Side-chain edits in a minibinder against an archaeal HIT family protein

This site on an archaeal HIT family protein mixes nonpolar side chains with acidic and basic ones, so a binder must cover the greasy patches while leaving nearby charges solvated or paired. The binder examined here is a helical miniprotein of 79 residues. All structures and outcomes below are computed predictions, and none has been tested by experiment.

Target sequence: MVEDECIFCKIVAGEIPSFKIYEDQNFVAFLDVFPVSEGHALIIPKTHYRWVWDLPNDLYAEYWIVAKKVAKFLQEKLSADFVQVYVEGSQISHAHIWLIPRVFGGSGINRMRFSSDEERMNFVKKAHEKIGILK

Starting binder sequence: QEQSAESFLRAFRALIELLEPYNPEFFRLYLELQEAVEKNGVNEEAVEYFMMAVQAAFQKDYEEVERLIEKLLEEIRRQ

Predicted structure:
């Protein structure tokens, strides 16, 4: 199901650009450009579901298998200590999860602060280059 | 390059459709952007500002979206 007003559906369709790190027939993962940490990513189903909990059981299981694959990939590429996972949905009405690579001793889940828009974008671009695309 | 400009304008229109009910100023920015892109084309910096604007919209930070769109327009007009 696709909705004309959904930004995530437009990313899936290729109408809005993204820093993709994974894509298969049912899911896409891409970097957040206002990250909590280096490599902060989202994974979304290509079909529009309002909540993660709305996915049919087989697709739901596949979603978490993909999340495991992407999390391990991020951890390896960035030498992260662990990867946090959050189920999100309060702001965008398309099922999504966050994967947030972390190091031990870090603080809470606040978005990183940058001194300029250019610094933020360069940080994300460098992370994208380090990570690449899984497959 | 021509497909790049057309693709960019379609993506930008998609963003504006989500924002216009909250602030009609976004439609004015779209018209200015359309004129600027047709005259000057699109560059990497403009696309980068657009990507940031899209994600600021995810957070419903409409002031930040407007600021980023104005920066985007500035980058296109600098040519």
């Amino acid at each position: 199901m696709v909705e004309d007003e959904c930004i995530f559906c437009k990313i899936v369709a290729g109408e809005i650009p993204s820093f993709k790190i994974y894509e298969d027939q049912n899911f896409v993962a891409f970097l957040d450009v206002f990250p909590v940490s280096e490599g902060h990513a989202l994974i979304i189903p290509k079909t529009h579901y309002r909540w993660v909990w709305d996915l049919p059981n087989d697709l739901y299981a596949e979603y978490w298998i993909v999340a495991k694959k992407v999390a391990k990939f991020l951890q390896e590429k960035l030498s992260a200590d662990f990867v946090q996972v959050y189920v999100e949905g309060s702001q965008i009405s398309h099922a999504h999860i966050w994967l947030i690579p972390r190091v031990f001793g870090g603080s809470g889940i606040n978005r990183m602060r940058f001194s300029s828009d250019e610094e933020r974008m360069n940080f994300v671009k460098k992370a994208h280059e380090k990570i690449g695309i899984l497959k | 390059q021509e497909q790049s400009a057309e693709s960019f304008l379609r993506a930008f229109r998609a963003l504006i459709e989500l924002l216009e009910p909250y602030n009609p100023e976004f439609f004015r920015l779209y018209l200015e952007l359309q004129e600027a892109v047709e005259k000057n084309g699109v560059n990497e910096e403009a696309v980068e500002y657009f990507m940031m604007a899209v994600q600021a919209a995810f957070q419903k930070d409409y002031e930040e979206v407007e600021r980023l769109i104005e920066k985007l327009l500035e980058e296109i007009r600098r040519q």

Each step edits the best design so far, the incumbent, and is judged against it.

F50I+R67K is predicted to weaken binding greatly. In the starting design, binder Phe50 rests on target Pro17 and binder Arg67 forms a salt bridge with target Asp117. The variant has no reliable pose, so the loss cannot be assigned to either the missing ring or the changed cation.

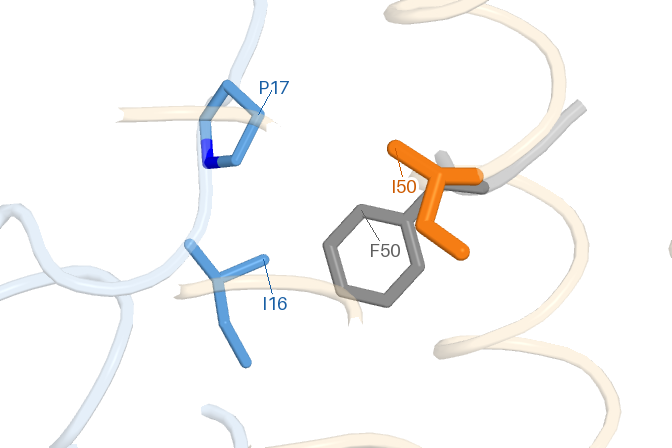
F50I beside target Ile16 and Pro17, with the old side chain gray, the new one orange and target residues blue. Throughout, dashed lines are the polar contacts of just the one model drawn; the text goes by what most predictions agree on, which may be fewer bonds.

With E48D, the design is expected to bind about as well as before. The shorter acid keeps the salt bridge to target Lys125 and the contact with target Met121, but stops packing against the lysine. Either acid appears to serve, and the starting design remains the incumbent.

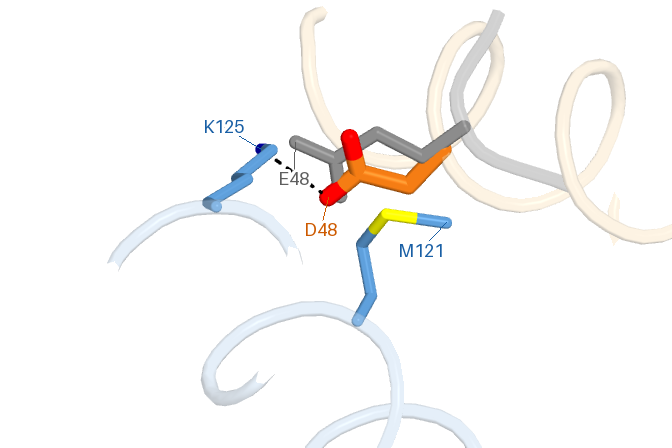
E48D with target Met121 and Lys125.

The model says M51W severely weakens the interface. Binder Met51 lies against target Pro17, Ser18 and Phe19, whereas the tryptophan variant cannot be placed with confidence. A rigid indole is probably too bulky for the space that methionine occupies.

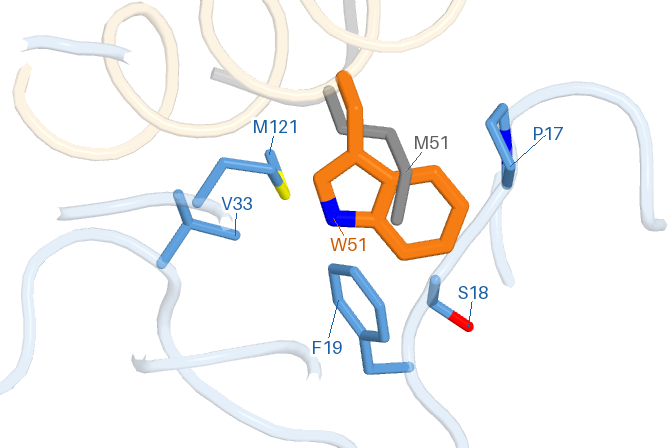
M51W among target Pro17, Ser18, Phe19, Val33 and Met121.

M51K+E64Q sharply weakens predicted binding, and no dependable pose emerges. The pair removes a binder negative charge near target Asp117, but also puts a positive one where methionine meets target Pro17 and Phe19. Burying lysine there may outweigh any relief of repulsion, although neither edit is tried alone.

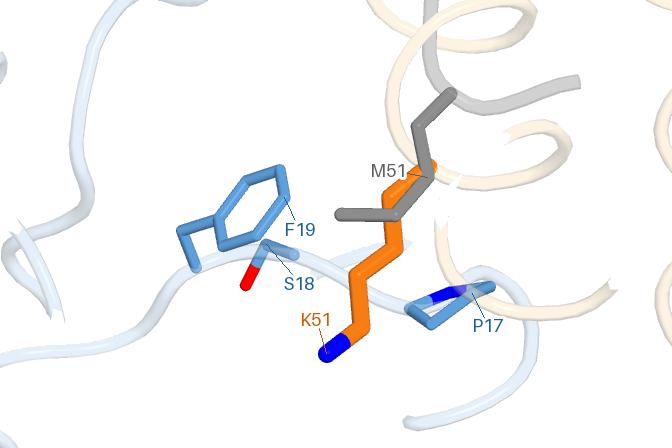
M51K with target Pro17, Ser18 and Phe19.

F58Q makes the design bind worse in the prediction. Binder Phe58 packs against target Ile7, Phe8 and Ile92, and glutamine keeps only the latter two. Binder Gln55 also trades its hydrogen bond to the backbone of target Leu31 for one to target Asp32. A polar amide seems a poor replacement for a ring in this hydrophobic cluster.

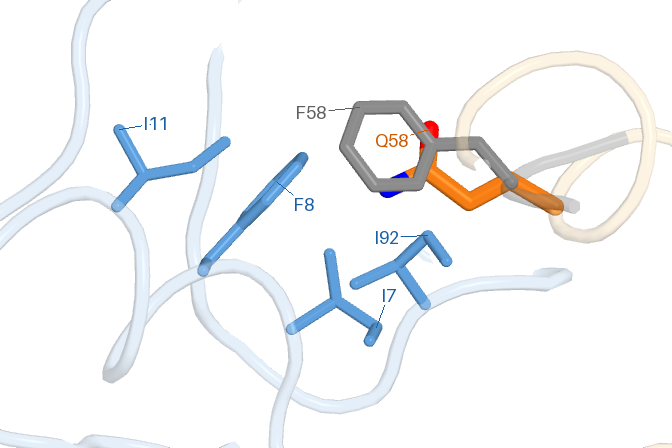
F58Q among target Ile7, Phe8, Ile11 and Ile92.

According to the model, L68K weakens the interface greatly. Binder Leu68 only grazes target Phe34 and Asp117, so its target contacts do not explain why the variant lacks a credible pose. Lysine may instead disturb packing between the binder's own helices.

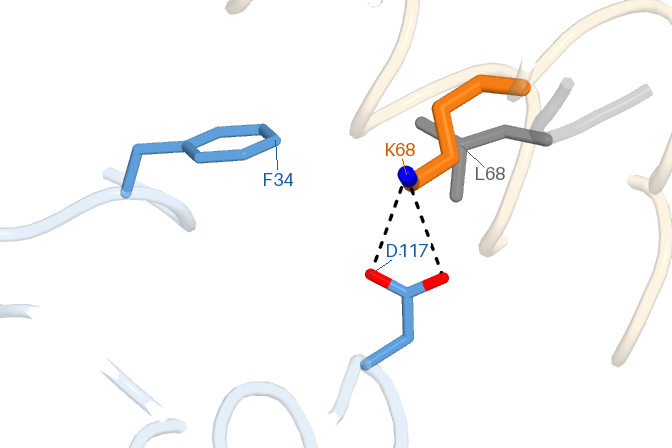
L68K near target Phe34 and Asp117.

Y49W is computed to weaken binding. Binder Tyr49 packs against target Asp117 and hydrogen-bonds to target Glu118. Tryptophan touches both and reaches target Met121, while binder Lys71 gains a salt bridge to target Asp117, but the hydrogen bond disappears. The added contacts apparently do not repay that loss.

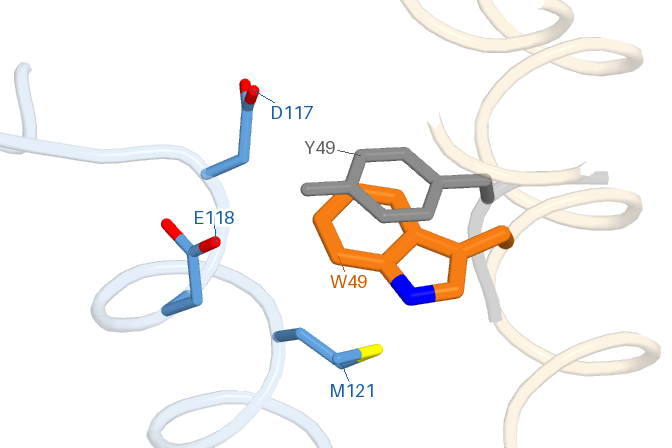
Y49W with target Asp117, Glu118 and Met121.

With M51A+K60Y, the design is expected to bind far worse, and its placement becomes uncertain. Alanine removes most of the side chain that covers target Pro17 and Phe19, while tyrosine replaces a binder loop lysine lying against target Gln91. A cavity at binder position 51 is a plausible cause, but the loop edit may contribute.

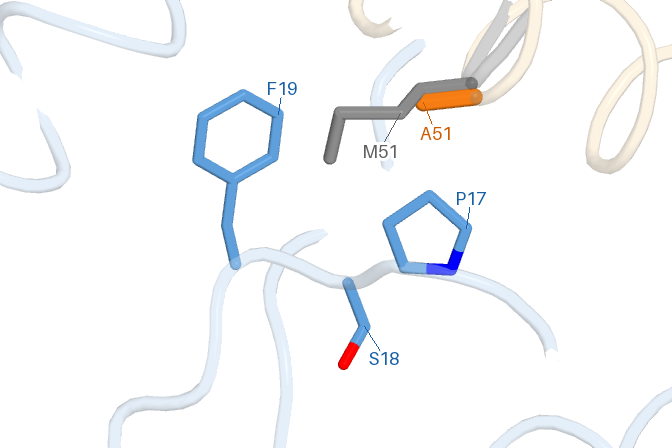
M51A with target Pro17, Ser18 and Phe19.

The model finds that A11E+E48R leaves a much weaker interface, with no trustworthy pose. Arginine replaces the binder acid paired with target Lys125, and glutamate replaces an alanine at the edge of target Glu15 and Ile16. Either edit could bring like charges together. The starting design is still the incumbent.

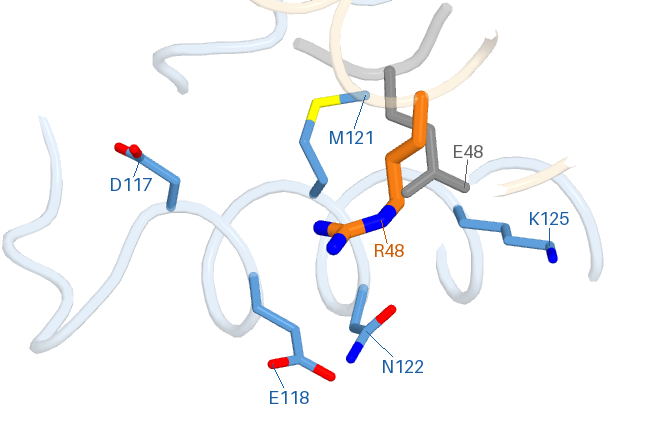
E48R near target Asp117, Glu118, Met121, Asn122 and Lys125.

M51I+E64D is predicted to strengthen binding, and the variant becomes the incumbent. Binder Ile51 keeps target Pro17 and Phe19 while giving up Ser18. Binder Asp64 merely brushes target Phe34, without the glutamate's close approach to target Asp117, which now forms a salt bridge with binder Lys71. Compact nonpolar packing and reduced repulsion may both help, but their shares cannot be separated.

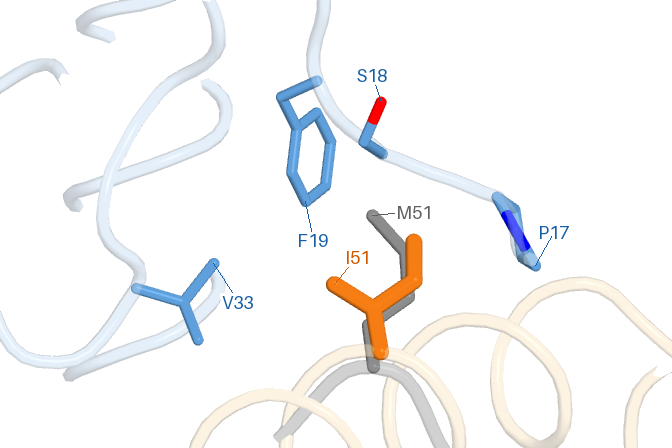
M51I among target Pro17, Ser18, Phe19 and Val33.

E44W+E48F makes the new incumbent bind worse, as modelled. Binder Trp44 lies on target Phe19 and Lys125, and binder Phe48 meets target Phe19, Val33, Met121 and Val124. However, both salt bridges to target Lys125 vanish, as does that between binder Lys71 and target Asp117. Charge pairing seems to be worth more here than broader aromatic contact.

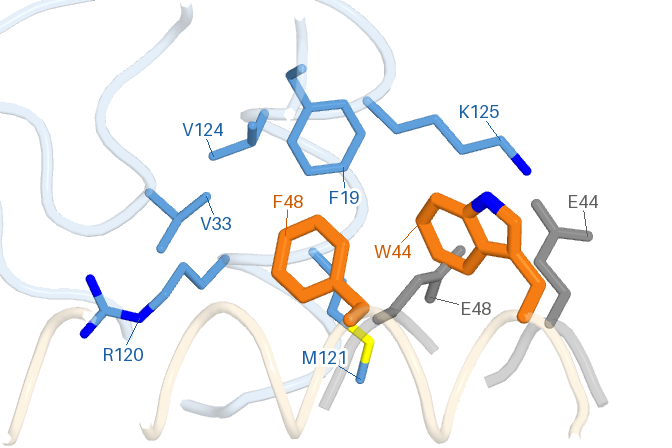
E44W+E48F with target Phe19, Val33, Met121, Val124 and Lys125.

In the model, A11F+Q55M weakens the interface severely. Binder Phe11 spreads over target Gly14 through Pro17, where alanine hardly reaches. Binder Met55 packs along target Asp32, Val33 and Phe34, but cannot reproduce glutamine's hydrogen bonds to the backbone of target Leu31 and Val33. Unpaired backbone groups are a likely cost, though crowding by the new ring is also possible.

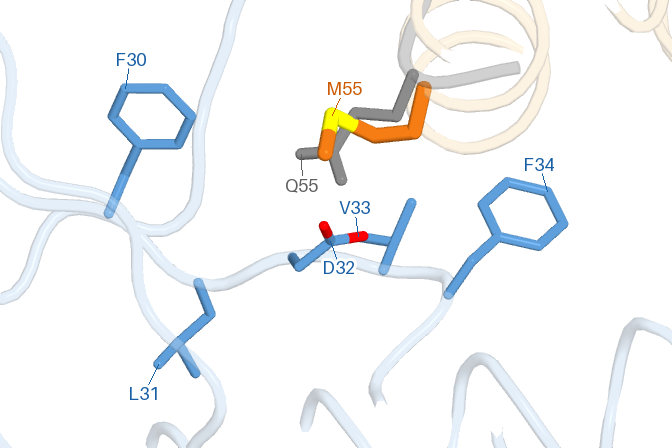
Q55M alongside target Phe30 through Phe34.

E48Y+M52L greatly weakens computed binding. Binder Tyr48 touches target Phe19 and Met121 but forfeits the salt bridge to target Lys125. At binder position 52, leucine contacts target Val33 and Arg120 instead of Asp117 and Met121. The lost charge pair, the shifted packing or both may be responsible.

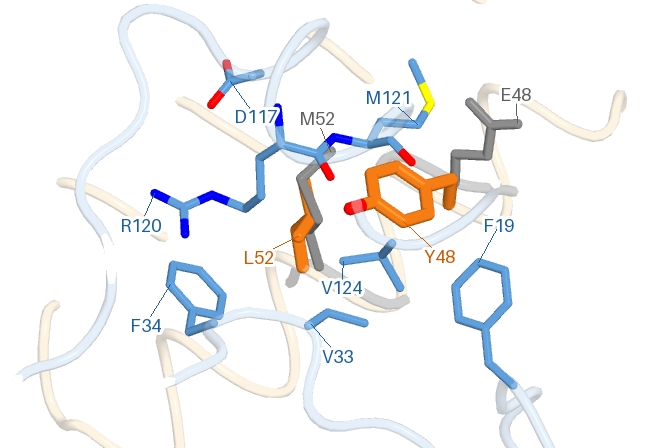
E48Y+M52L with target Phe19, Val33, Asp117, Arg120 and Met121.

With L15P, the design is expected to bind far worse. Binder Leu15 makes only glancing contact with target Ile7, yet the variant has no convincing pose. Proline lacks the backbone amide hydrogen that a helix uses, so it probably disrupts the binder's first helix.

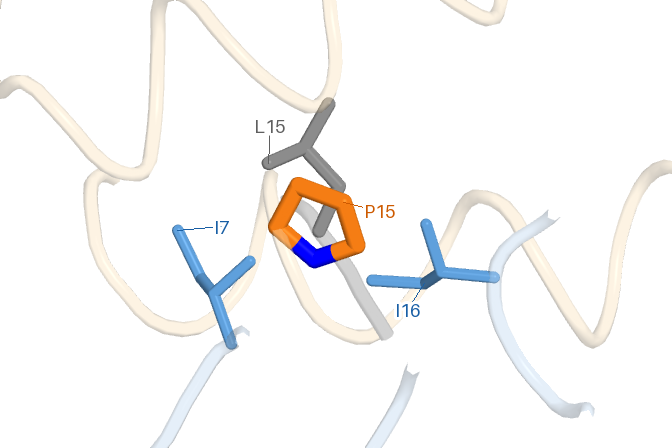
L15P, laid onto the earlier design's pose, near target Ile7 and Ile16.

The model says L18F+E75V strengthens the interface, and both edits are carried forward. Binder Leu18 touches target Glu5 and Ile7, whereas phenylalanine retains only Ile7. Binder position 75 makes no persistent target contact before or after. The contacts therefore do not explain the gain, and neither edit can take the credit alone.

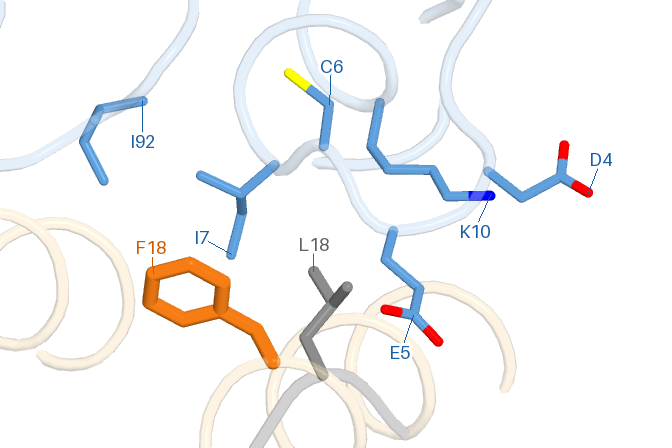
L18F near target Glu5, Cys6, Ile7 and Lys10.

A57Y strengthens predicted binding and joins the incumbent. Binder Ala57 has no lasting contact with the target, but tyrosine reaches target Ile7 and Ile92. Binder Phe18 also gains target Glu5, Cys6 and Lys10, while binder Ala11 and Val47 lose contact with target Ile16 and Pro17, respectively. The new ring plausibly helps by covering more of the hydrophobic cluster beside binder Phe58.

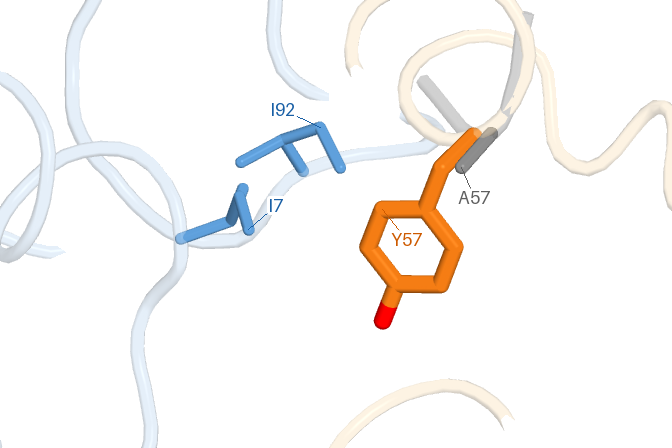
A57Y with target Ile7 and Ile92.

With A11S+F50L, the design is expected to bind much as the incumbent does, and the edits are not kept. Binder Ser11 adds a hydrogen bond to the backbone of target Glu15, and binder Leu50 rests on target Pro17 as phenylalanine does. Both changes may be nearly neutral, or their effects may cancel.

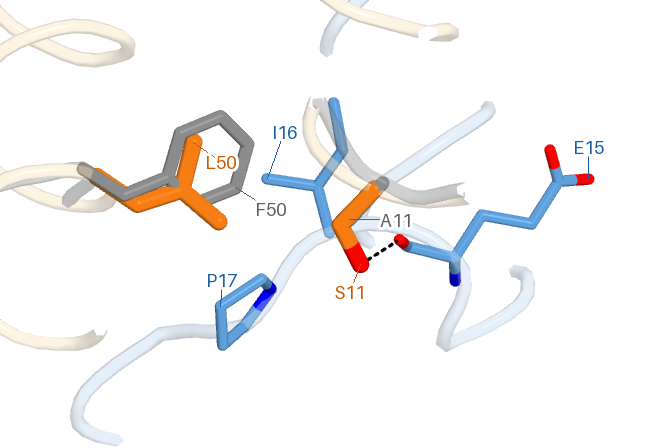
A11S+F50L beside target Glu15, Ile16 and Pro17.

The best design overall carries L18F+M51I+A57Y+E64D+E75V. It is predicted to bind far better than the starting design, and its interface is modelled with confidence.

Final binder sequence: QEQSAESFLRAFRALIEFLEPYNPEFFRLYLELQEAVEKNGVNEEAVEYFIMAVQAYFQKDYEDVERLIEKLLEVIRRQ

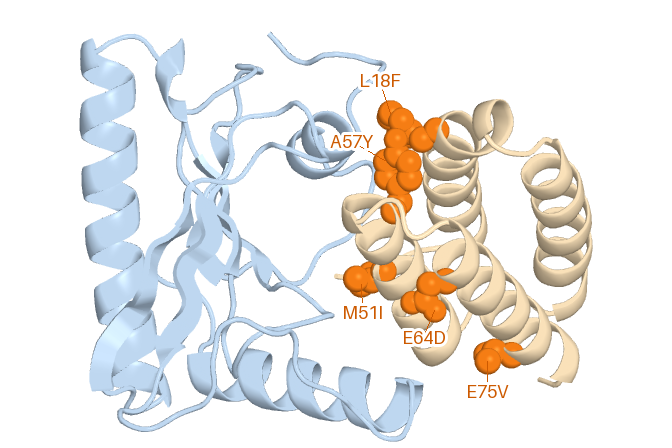
The whole final complex, with the target pale blue, the binder pale orange and side chains that differ from the start as orange spheres.

For this target, the predictions favor an interface carried mainly by the binder's third helix. Aromatic rings at binder positions 57 and 58 cover the cluster around target Ile7, Phe8 and Ile92, with binder Phe18 joining from the first helix. Binder position 51 suits a medium-sized nonpolar side chain against target Pro17 and Phe19, and position 50 appears to accept phenylalanine or leucine. Binder Met52 stays against target Asp117 and Met121.

Around this packing, the favored designs keep specific polar partners: binder Gln55 for the backbone of target Leu31 and Val33, acids at binder positions 44 and 48 for target Lys125, and binder Arg67 for target Asp117. Near that aspartate, tyrosine is preferred to tryptophan at binder position 49, and a shorter acid at position 64 may help. The predictions argue against tryptophan at binder position 51, glutamine at 58, proline at 15 and lysine at 68. On the less certain evidence of paired edits, they also discourage a charged or very small residue at 51, and the exchange of salt bridges or backbone hydrogen bonds for additional nonpolar contact.